# Antibody swaps at the surface of a DUF7668 protein

The target is a DUF7668 domain-containing protein from Pseudomonadota, possibly a single domain of it.

Target sequence (residues unprefixed): MLKYCFHITPVSKDSEKQSLIPTAWRGVLTAIVDSIARGECEKLAEIPGVRPIADSKCREIYKNVEDYGVRLVELPEATWNTSACQWMEGYWEVLVDLFSEEEGASDLALNVRVYEAGLDYSFEVRAIYVP

Starting antibody Fv (heavy chain H:, light chain L:, each numbered sequentially): VH: DVQLQESGPSLVKPSQTLSLTCSVTGDEDDDDKWSWIRKFPGNRLEYMGYVFLPRVKSYNPSLKSRISITRDTSKNQYYLDLNSVTTEDTATYYCANFYFDYWGQGTLVTVSA VL: DIVLTQSPATLSVTPGNSVSLSCRASQSVKRYHHWYQQKSHESPRLLIKAASNRDSGIPSRFSGSGSGTDFTLSINSVETEDFGMYFCQQLRRGGRTFGGGTKLEIK

Modelled complex:
Amino acid sequence: MLKYCFHITPVSKDSEKQSLIPTAWRGVLTAIVDSIARGECEKLAEIPGVRPIADSKCREIYKNVEDYGVRLVELPEATWNTSACQWMEGYWEVLVDLFSEEEGASDLALNVRVYEAGLDYSFEVRAIYVP
Amino acid sequence: DVQLQESGPSLVKPSQTLSLTCSVTGDEDDDDKWSWIRKFPGNRLEYMGYVFLPRVKSYNPSLKSRISITRDTSKNQYYLDLNSVTTEDTATYYCANFYFDYWGQGTLVTVSA
Amino acid sequence: DIVLTQSPATLSVTPGNSVSLSCRASQSVKRYHHWYQQKSHESPRLLIKAASNRDSGIPSRFSGSGSGTDFTLSINSVETEDFGMYFCQQLRRGGRTFGGGTKLEIK
């Protein structure tokens, strides 16, 4: 019997350093990006752990992507090599590097805040923009 | 409505540290990512930098060894520190939001002996 | 580093006439490009974002075009309130640089 979990990134509360995205959050973050790429931002709260988002916030997100003139694609595994988070004493600020049909790796990033919620996490979608 | 106001000394001596504050009102804590820009007497604009995460920041390489941008979330304020100033640092200093659609009024800082 | 070169440095125009301002990038900035207006004693004002999208409240006589390395700001039928400095900016990751500016002045 072997085991191993290759490339597991743990959750860290080190406010002195940024970290790669914890493996435990990657499924939810992927679902968020994929929903936005499909034009389904208004349905983000249907993803387990994702906080409700105002329609006006979704309109801002779509406008920022449209202003950049690209079409977002579903989130590839490559994002986990560059995307980052940092503990902020009560939540993590998260940046997920996005990809587009025109560019591959885009200058755009998704900003999410992650909170502890009992034994799980909750996710607040904040913005898409160029950091 | 978001409003930004720069404050700090109008005169700084060479070799000292220039310290400025950007006070933000009307933004309850959405998109609280702020940048510093300066305008030299010849009307040249220079992007100085921003901070997004406490440790995730982007500084203009020409300033990298001298600049620090920090925030105090309890006061909704952002700070610019520029070390070892010379007369070449005389400029009007602006803070602006990350999308550059909100700018402060600007504050003129003269570096002179 | 990406260098933005604006031309001309100064442009004299009679109100009512139309003008075009040029901004060239030393390498492609795609559409990550903004235009700003700055009048005397005022802060910069965002006019055009993402090369061609007017910011809220900007009059329709302002328009932007281009992508990659060549960008143009057009002002149809210049009004007296339009005189001042115009700056371009690139926003690719790793840098945010401004062009040297074009001064629009009354002829």

None of these binders has been made or assayed, and every structure and outcome here is computed.

## The light chain and the target's acidic patch

What does L:A51I, in CDR-L2, do to the starting design?

The mutant ranks higher and becomes the working design. Neither alanine nor isoleucine holds a steady target contact. Nearby, however, L:Arg31 gains packing against Gly69, L:Ala50 against Tyr68, and L:Asn53 a hydrogen bond to the Asp67 backbone, while H:Arg55 leaves Glu16 and Gln86. The larger branched side chain may help indirectly by positioning the loops.

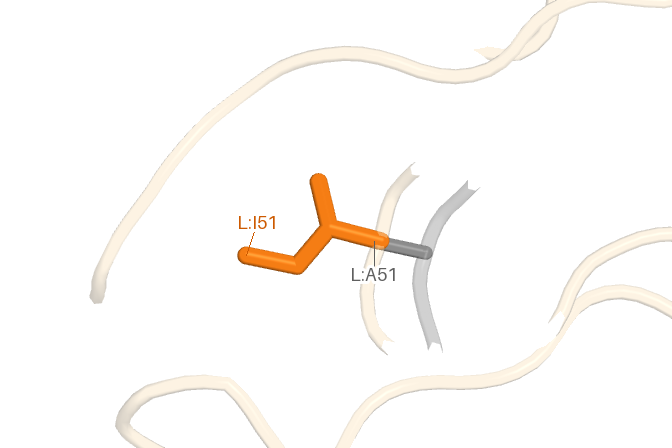
L:A51I, with no target residue near enough to draw; close-ups show old side chains in gray, new ones in orange and target residues in blue. These views use one predicted model apiece and draw its polar contacts as dashes; the text follows the consensus of the predictions, so the two can differ.

How does H:R55N/L:Y32Q fare?

It scores below the working design. In CDR-L1, L:Tyr32 lies against Tyr68, Glu103, Asp107 and Val130 and hydrogen-bonds to Glu103, Ser106 and the Asp107 backbone; glutamine keeps only the Tyr68 packing. In CDR-H2, asparagine gives up H:Arg55's Met88 contact and Glu89 salt bridge. Either loss could be responsible.

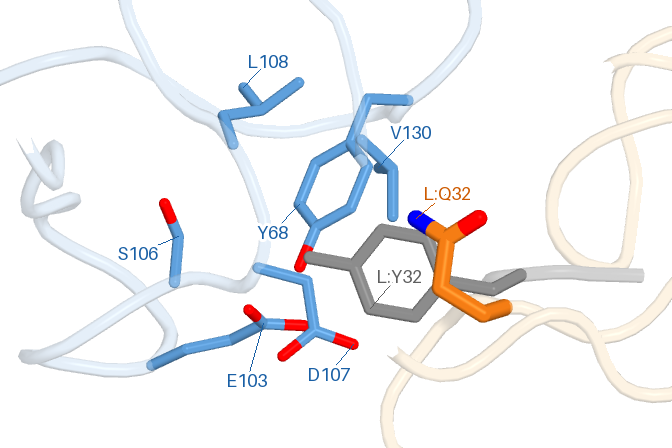
L:Y32Q among target residues Tyr68, Glu103, Ser106, Asp107 and Val130.

What follows from L:R93Y in CDR-L3?

The predicted effect is strongly negative, and no reliable pose emerges. L:Arg93 forms a salt bridge with Asp97, hydrogen-bonds to the backbone of Asp107 and Leu108, and rests against Pro131. Tyrosine lacks both the charge and the multiple hydrogen-bond donors, which probably make arginine an anchor here.

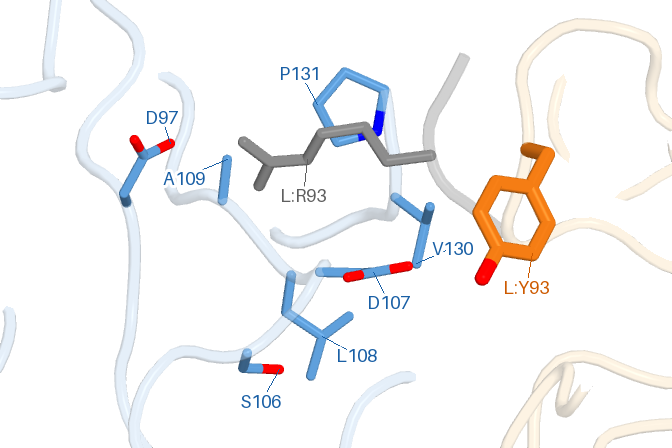
L:R93Y laid onto the earlier pose, near Asp97, Asp107, Leu108 and Pro131.

And L:K49F/L:R93T?

This mutant ranks far lower, again without a trustworthy pose. The framework residue L:Lys49 pairs with Asp67, though it also sits near the like-charged Lys63; phenylalanine removes both interactions of that charge. Threonine is neutral and likely too short to replace L:Arg93's network. Losing that arginine could suffice, given the tyrosine result, so the first swap cannot be judged separately.

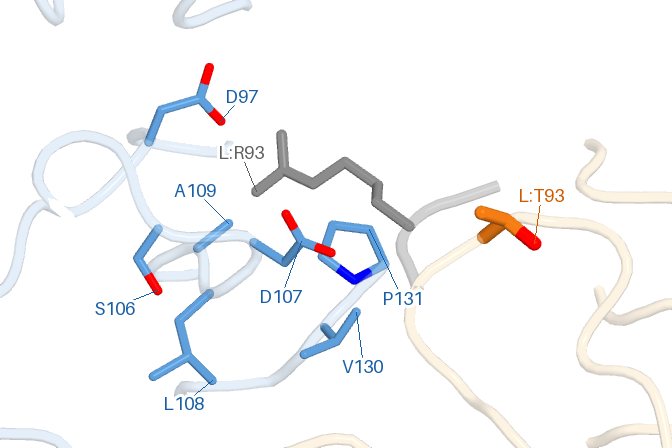
L:R93T laid onto the earlier pose, near Asp97, Asp107, Leu108 and Pro131.

Where does L:Y32M/L:L91H rank?

It scores above the working design and replaces it. Methionine drops the tyrosine's hydrogen bonds but still packs against Tyr68 and Val130. In CDR-L3, L:Leu91 only grazes those two residues, whereas histidine contacts Val130 and hydrogen-bonds to its backbone. The pose shifts, and H:Phe52 leaves Asn111 and Tyr129. Nonpolar packing beside a new backbone bond may explain the gain, and the tyrosine's polar contacts appear dispensable in this pairing.

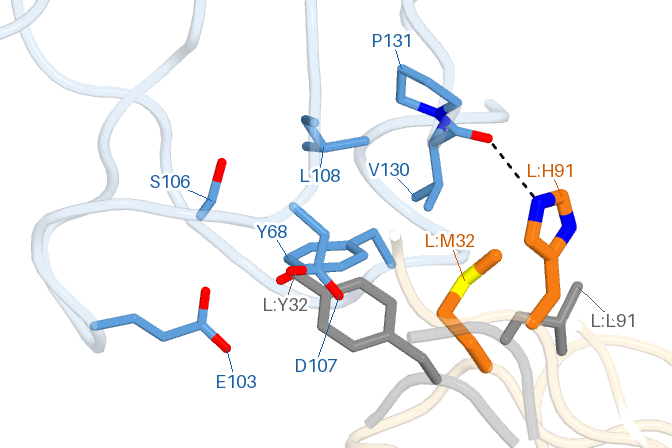
L:Y32M/L:L91H beside Tyr68, Asp107, Val130 and Pro131.

## Charged and aromatic positions on both chains

What is the effect of H:R55Q/L:R92E?

The pair is predicted to be harmless, but brings no clear gain and is not kept. Glutamine retains H:Arg55's Met88 contact while losing Ser15 and Gln86. In CDR-L3, glutamate gives up L:Arg92's salt bridge with Asp107. Meanwhile H:Tyr99 gains contacts with Tyr129 and the Val130 backbone, which may offset a charge reversal that looks unsuited to this acidic patch.

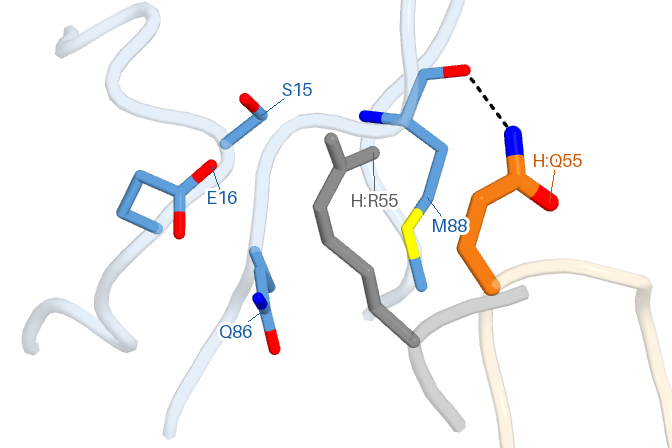
H:R55Q near Ser15, Glu16, Gln86 and Met88.

How does the calculation treat H:Y99H/L:K30R?

It favors the mutant, and both swaps are carried forward. In CDR-H3, a marginal tyrosine becomes a histidine with no lasting target contact. In CDR-L1, arginine preserves the lysine's salt bridge with Glu103 and adds Tyr68 packing and a hydrogen bond to the Gly69 backbone. Its broader charged group is a plausible source of the gain, though neither swap is tried alone.

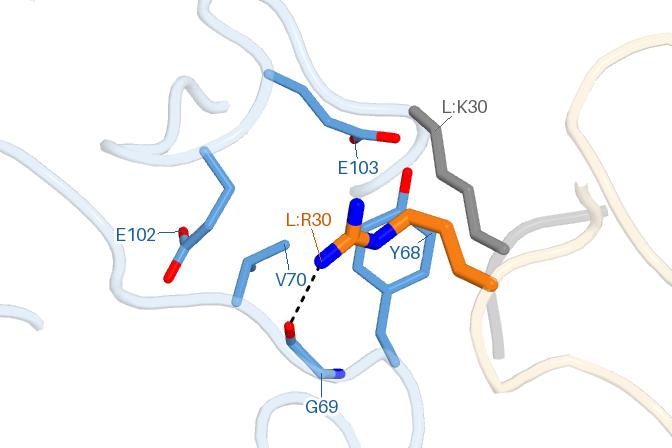
L:K30R with Tyr68, Gly69, Glu102 and Glu103.

What happens with H:P54L/H:F98L?

The ranking is about unchanged, so the working design stays. H:Pro54 in CDR-H2 only brushes Met88; leucine reaches Lys17, and its backbone hydrogen-bonds to Gln86. In CDR-H3, leucine contacts Tyr129 as H:Phe98 does, suggesting that an aromatic ring is optional there. Elsewhere, new packing on Leu95 comes with lost contacts at Met88, Ser15 and Tyr68.

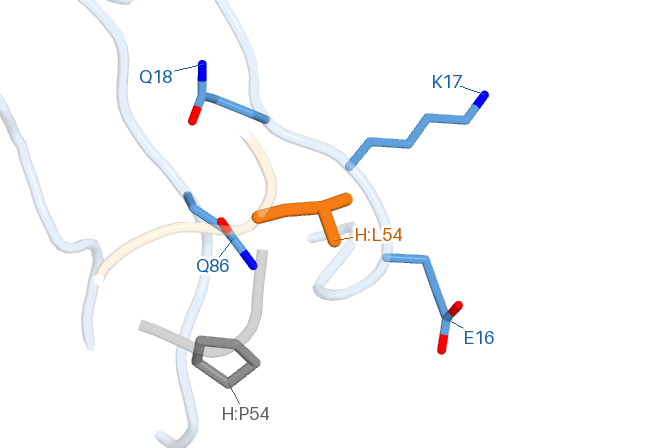
H:P54L near Glu16, Lys17, Gln18 and Gln86, with the old binder laid onto the new pose.

## CDR-H1 and CDR-H2 against the target's strands

What comes of H:D31I/H:D32L in CDR-H1?

The predicted effect is negative. H:Asp31 has no stable contact, and isoleucine gains packing against Arg126 and Ala127. But H:Asp32 forms salt bridges with Arg113 and Arg126, while leucine makes no steady contact, and H:Lys33 comes off Tyr129. Removing both neighboring acids may leave these target arginines poorly paired.

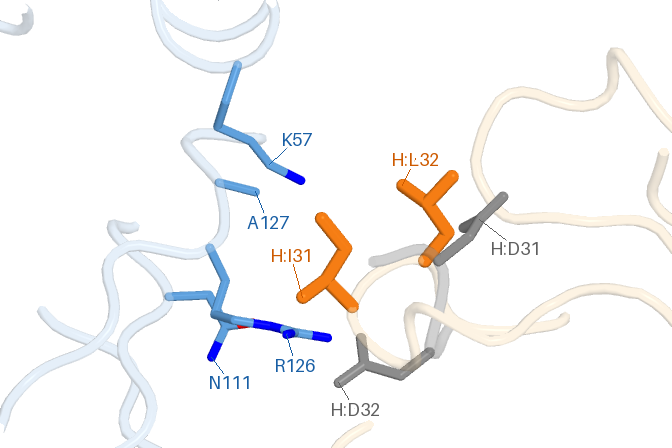
H:D31I/H:D32L near Lys57, Asn111, Arg126 and Ala127, with the old binder laid onto the new pose.

How does H:R55N/H:F98L compare?

It scores level with the working design and is set aside. Asparagine trades the arginine's Ser15 and Gln86 contacts for a hydrogen bond to the Glu16 backbone and packing against Gln18. Leucine again maintains the Tyr129 contact. This stretch of the target seems to accept different polar side chains at H:55.

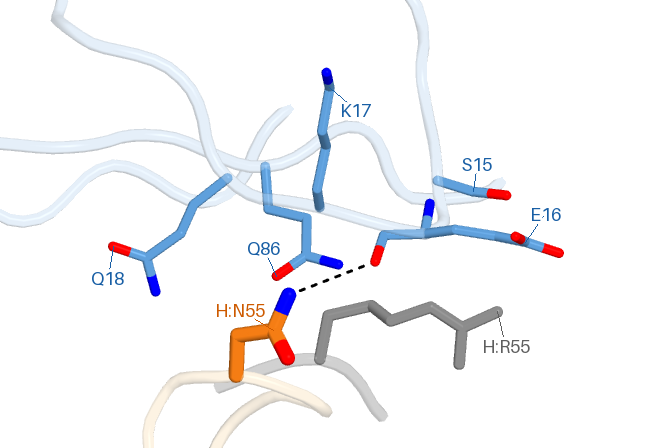
H:R55N beside Ser15, Glu16, Gln18 and Gln86.

What about H:D32L/H:L53N?

The mutant ranks higher and takes over as the working design. H:Leu32 again forfeits both salt bridges, but this time H:Asp31 is present and pairs with Arg126. In CDR-H2, H:Leu53 lies against Met88 and Glu93; asparagine keeps the first contact and hydrogen-bonds to Glu93, an amide being a natural partner for a carboxylate. Since H:D32L also occurs in a disfavored mutant, its companion swap appears to matter.

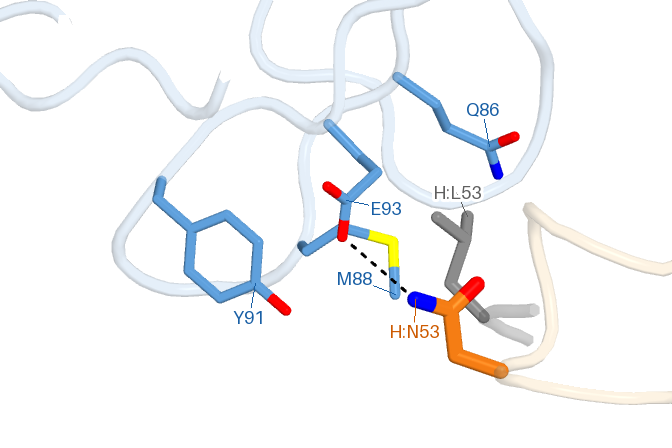
H:L53N with Gln86, Met88, Tyr91 and Glu93.

What do the CDR-H2 swaps H:Y50F/H:V56A do?

Together they are predicted to be harmful. H:Tyr50 only skims Tyr129 and Pro131, and phenylalanine holds no contact. Alanine loses H:Val56's packing against Glu93, and H:Arg55 leaves that residue too. H:Asp30 gains salt bridges with Arg113 and Arg126, but these apparently do not repay the thinner packing.

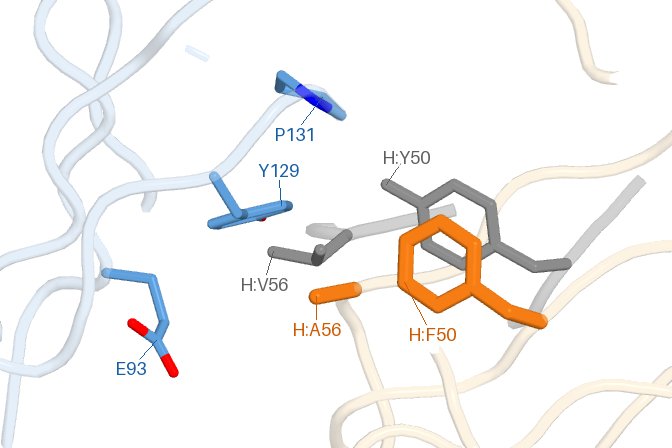
H:Y50F/H:V56A near Glu93, Tyr129 and Pro131.

## CDR-H2 and CDR-L3

How does H:P54L/L:R92G score?

It falls far below the working design. H:Pro54 now rests on Met88, a contact that leucine loses. L:Arg92 has become well connected, packing against and hydrogen-bonding to Tyr68 and forming salt bridges with Glu103 and Asp107. Glycine keeps almost none of this, and neighboring L:Arg93 loses a backbone hydrogen bond to Asp107.

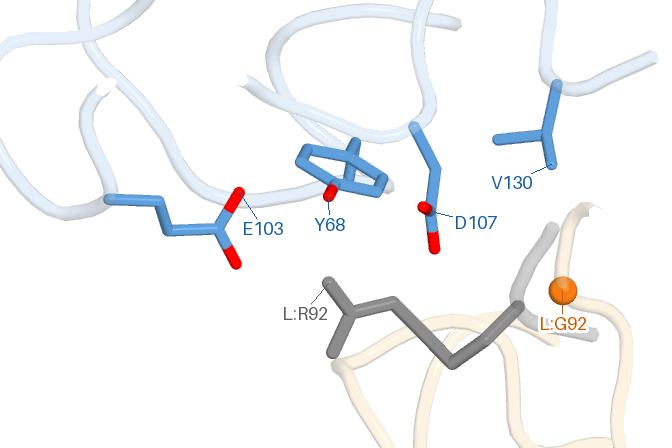
L:R92G with Tyr68, Glu103, Asp107 and Val130.

What does H:P54L do alone?

It ranks lower, though less drastically than the pair, which implicates L:R92G in the additional drop. Leucine makes only glancing contact with Gln86 and Met88, and the H:Asp31 salt bridge with Arg126 disappears. Proline may suit the loop as it now sits on Met88; the earlier neutral result came with a second swap, when that contact was faint.

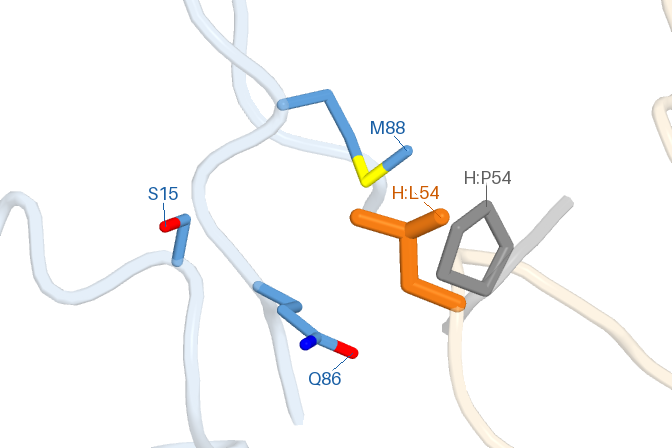
H:P54L near Ser15, Gln86 and Met88.

What is the outcome of H:R55G/L:R92G?

The calculation strongly disfavors it. Glycine at H:55 loses the arginine's packing against Gln18, Gln86 and Glu93, and H:Asn53 comes off Met88. L:Gly92 again abandons Tyr68 and the salt bridges. Both mutants with L:Gly92 fall sharply, while the earlier glutamate was tolerated, so lost bulk or added loop flexibility may matter as well as charge.

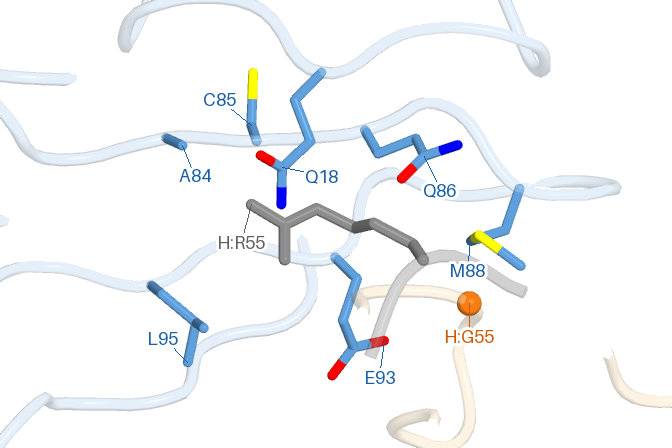
H:R55G near Gln18, Gln86, Met88 and Glu93.

## The whole interface

The best design carries H:D32L/H:L53N/H:Y99H and L:K30R/L:Y32M/L:A51I/L:L91H. It ranks far above the start, and its interface is predicted with confidence.

Its sequence: VH: DVQLQESGPSLVKPSQTLSLTCSVTGDEDDDLKWSWIRKFPGNRLEYMGYVFNPRVKSYNPSLKSRISITRDTSKNQYYLDLNSVTTEDTATYYCANFHFDYWGQGTLVTVSA VL: DIVLTQSPATLSVTPGNSVSLSCRASQSVRRMHHWYQQKSHESPRLLIKAISNRDSGIPSRFSGSGSGTDFTLSINSVETEDFGMYFCQQHRRGGRTFGGGTKLEIK

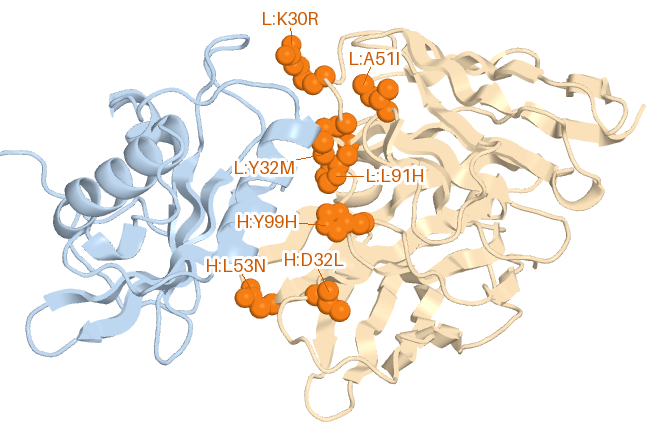
The final complex, with the target pale blue, the binder pale orange and side chains that differ from the start as orange spheres.

## What this target wants from a binder

The predictions favor long, positively charged light-chain side chains facing Asp97, Glu103 and Asp107. The clearest case is L:Arg93, which also bonds to exposed target backbone. L:Arg92 and L:Arg30 combine contacts in this acidic patch with packing against Tyr68. Between Tyr68 and Val130, the favored pair is nonpolar L:Met32 with hydrogen-bonding L:His91, and isoleucine is preferred over alanine at L:51 despite making no steady contact.

On the heavy chain, the predictions favor a small hydrogen-bond donor at H:53 for Glu93, proline at H:54 against Met88, and enough bulk at H:55 and H:56 to cover Gln86 and Glu93. Tyr129 accepts phenylalanine or leucine at H:98, and Arg126 appears to want an acid at H:31 or H:32.

The predictions argue most strongly against replacing L:Arg93 or putting glycine at L:92. They also discourage removing both of those CDR-H1 acids together, trimming H:Tyr50 and H:Val56 together, and putting leucine at H:54 once proline is seated on Met88.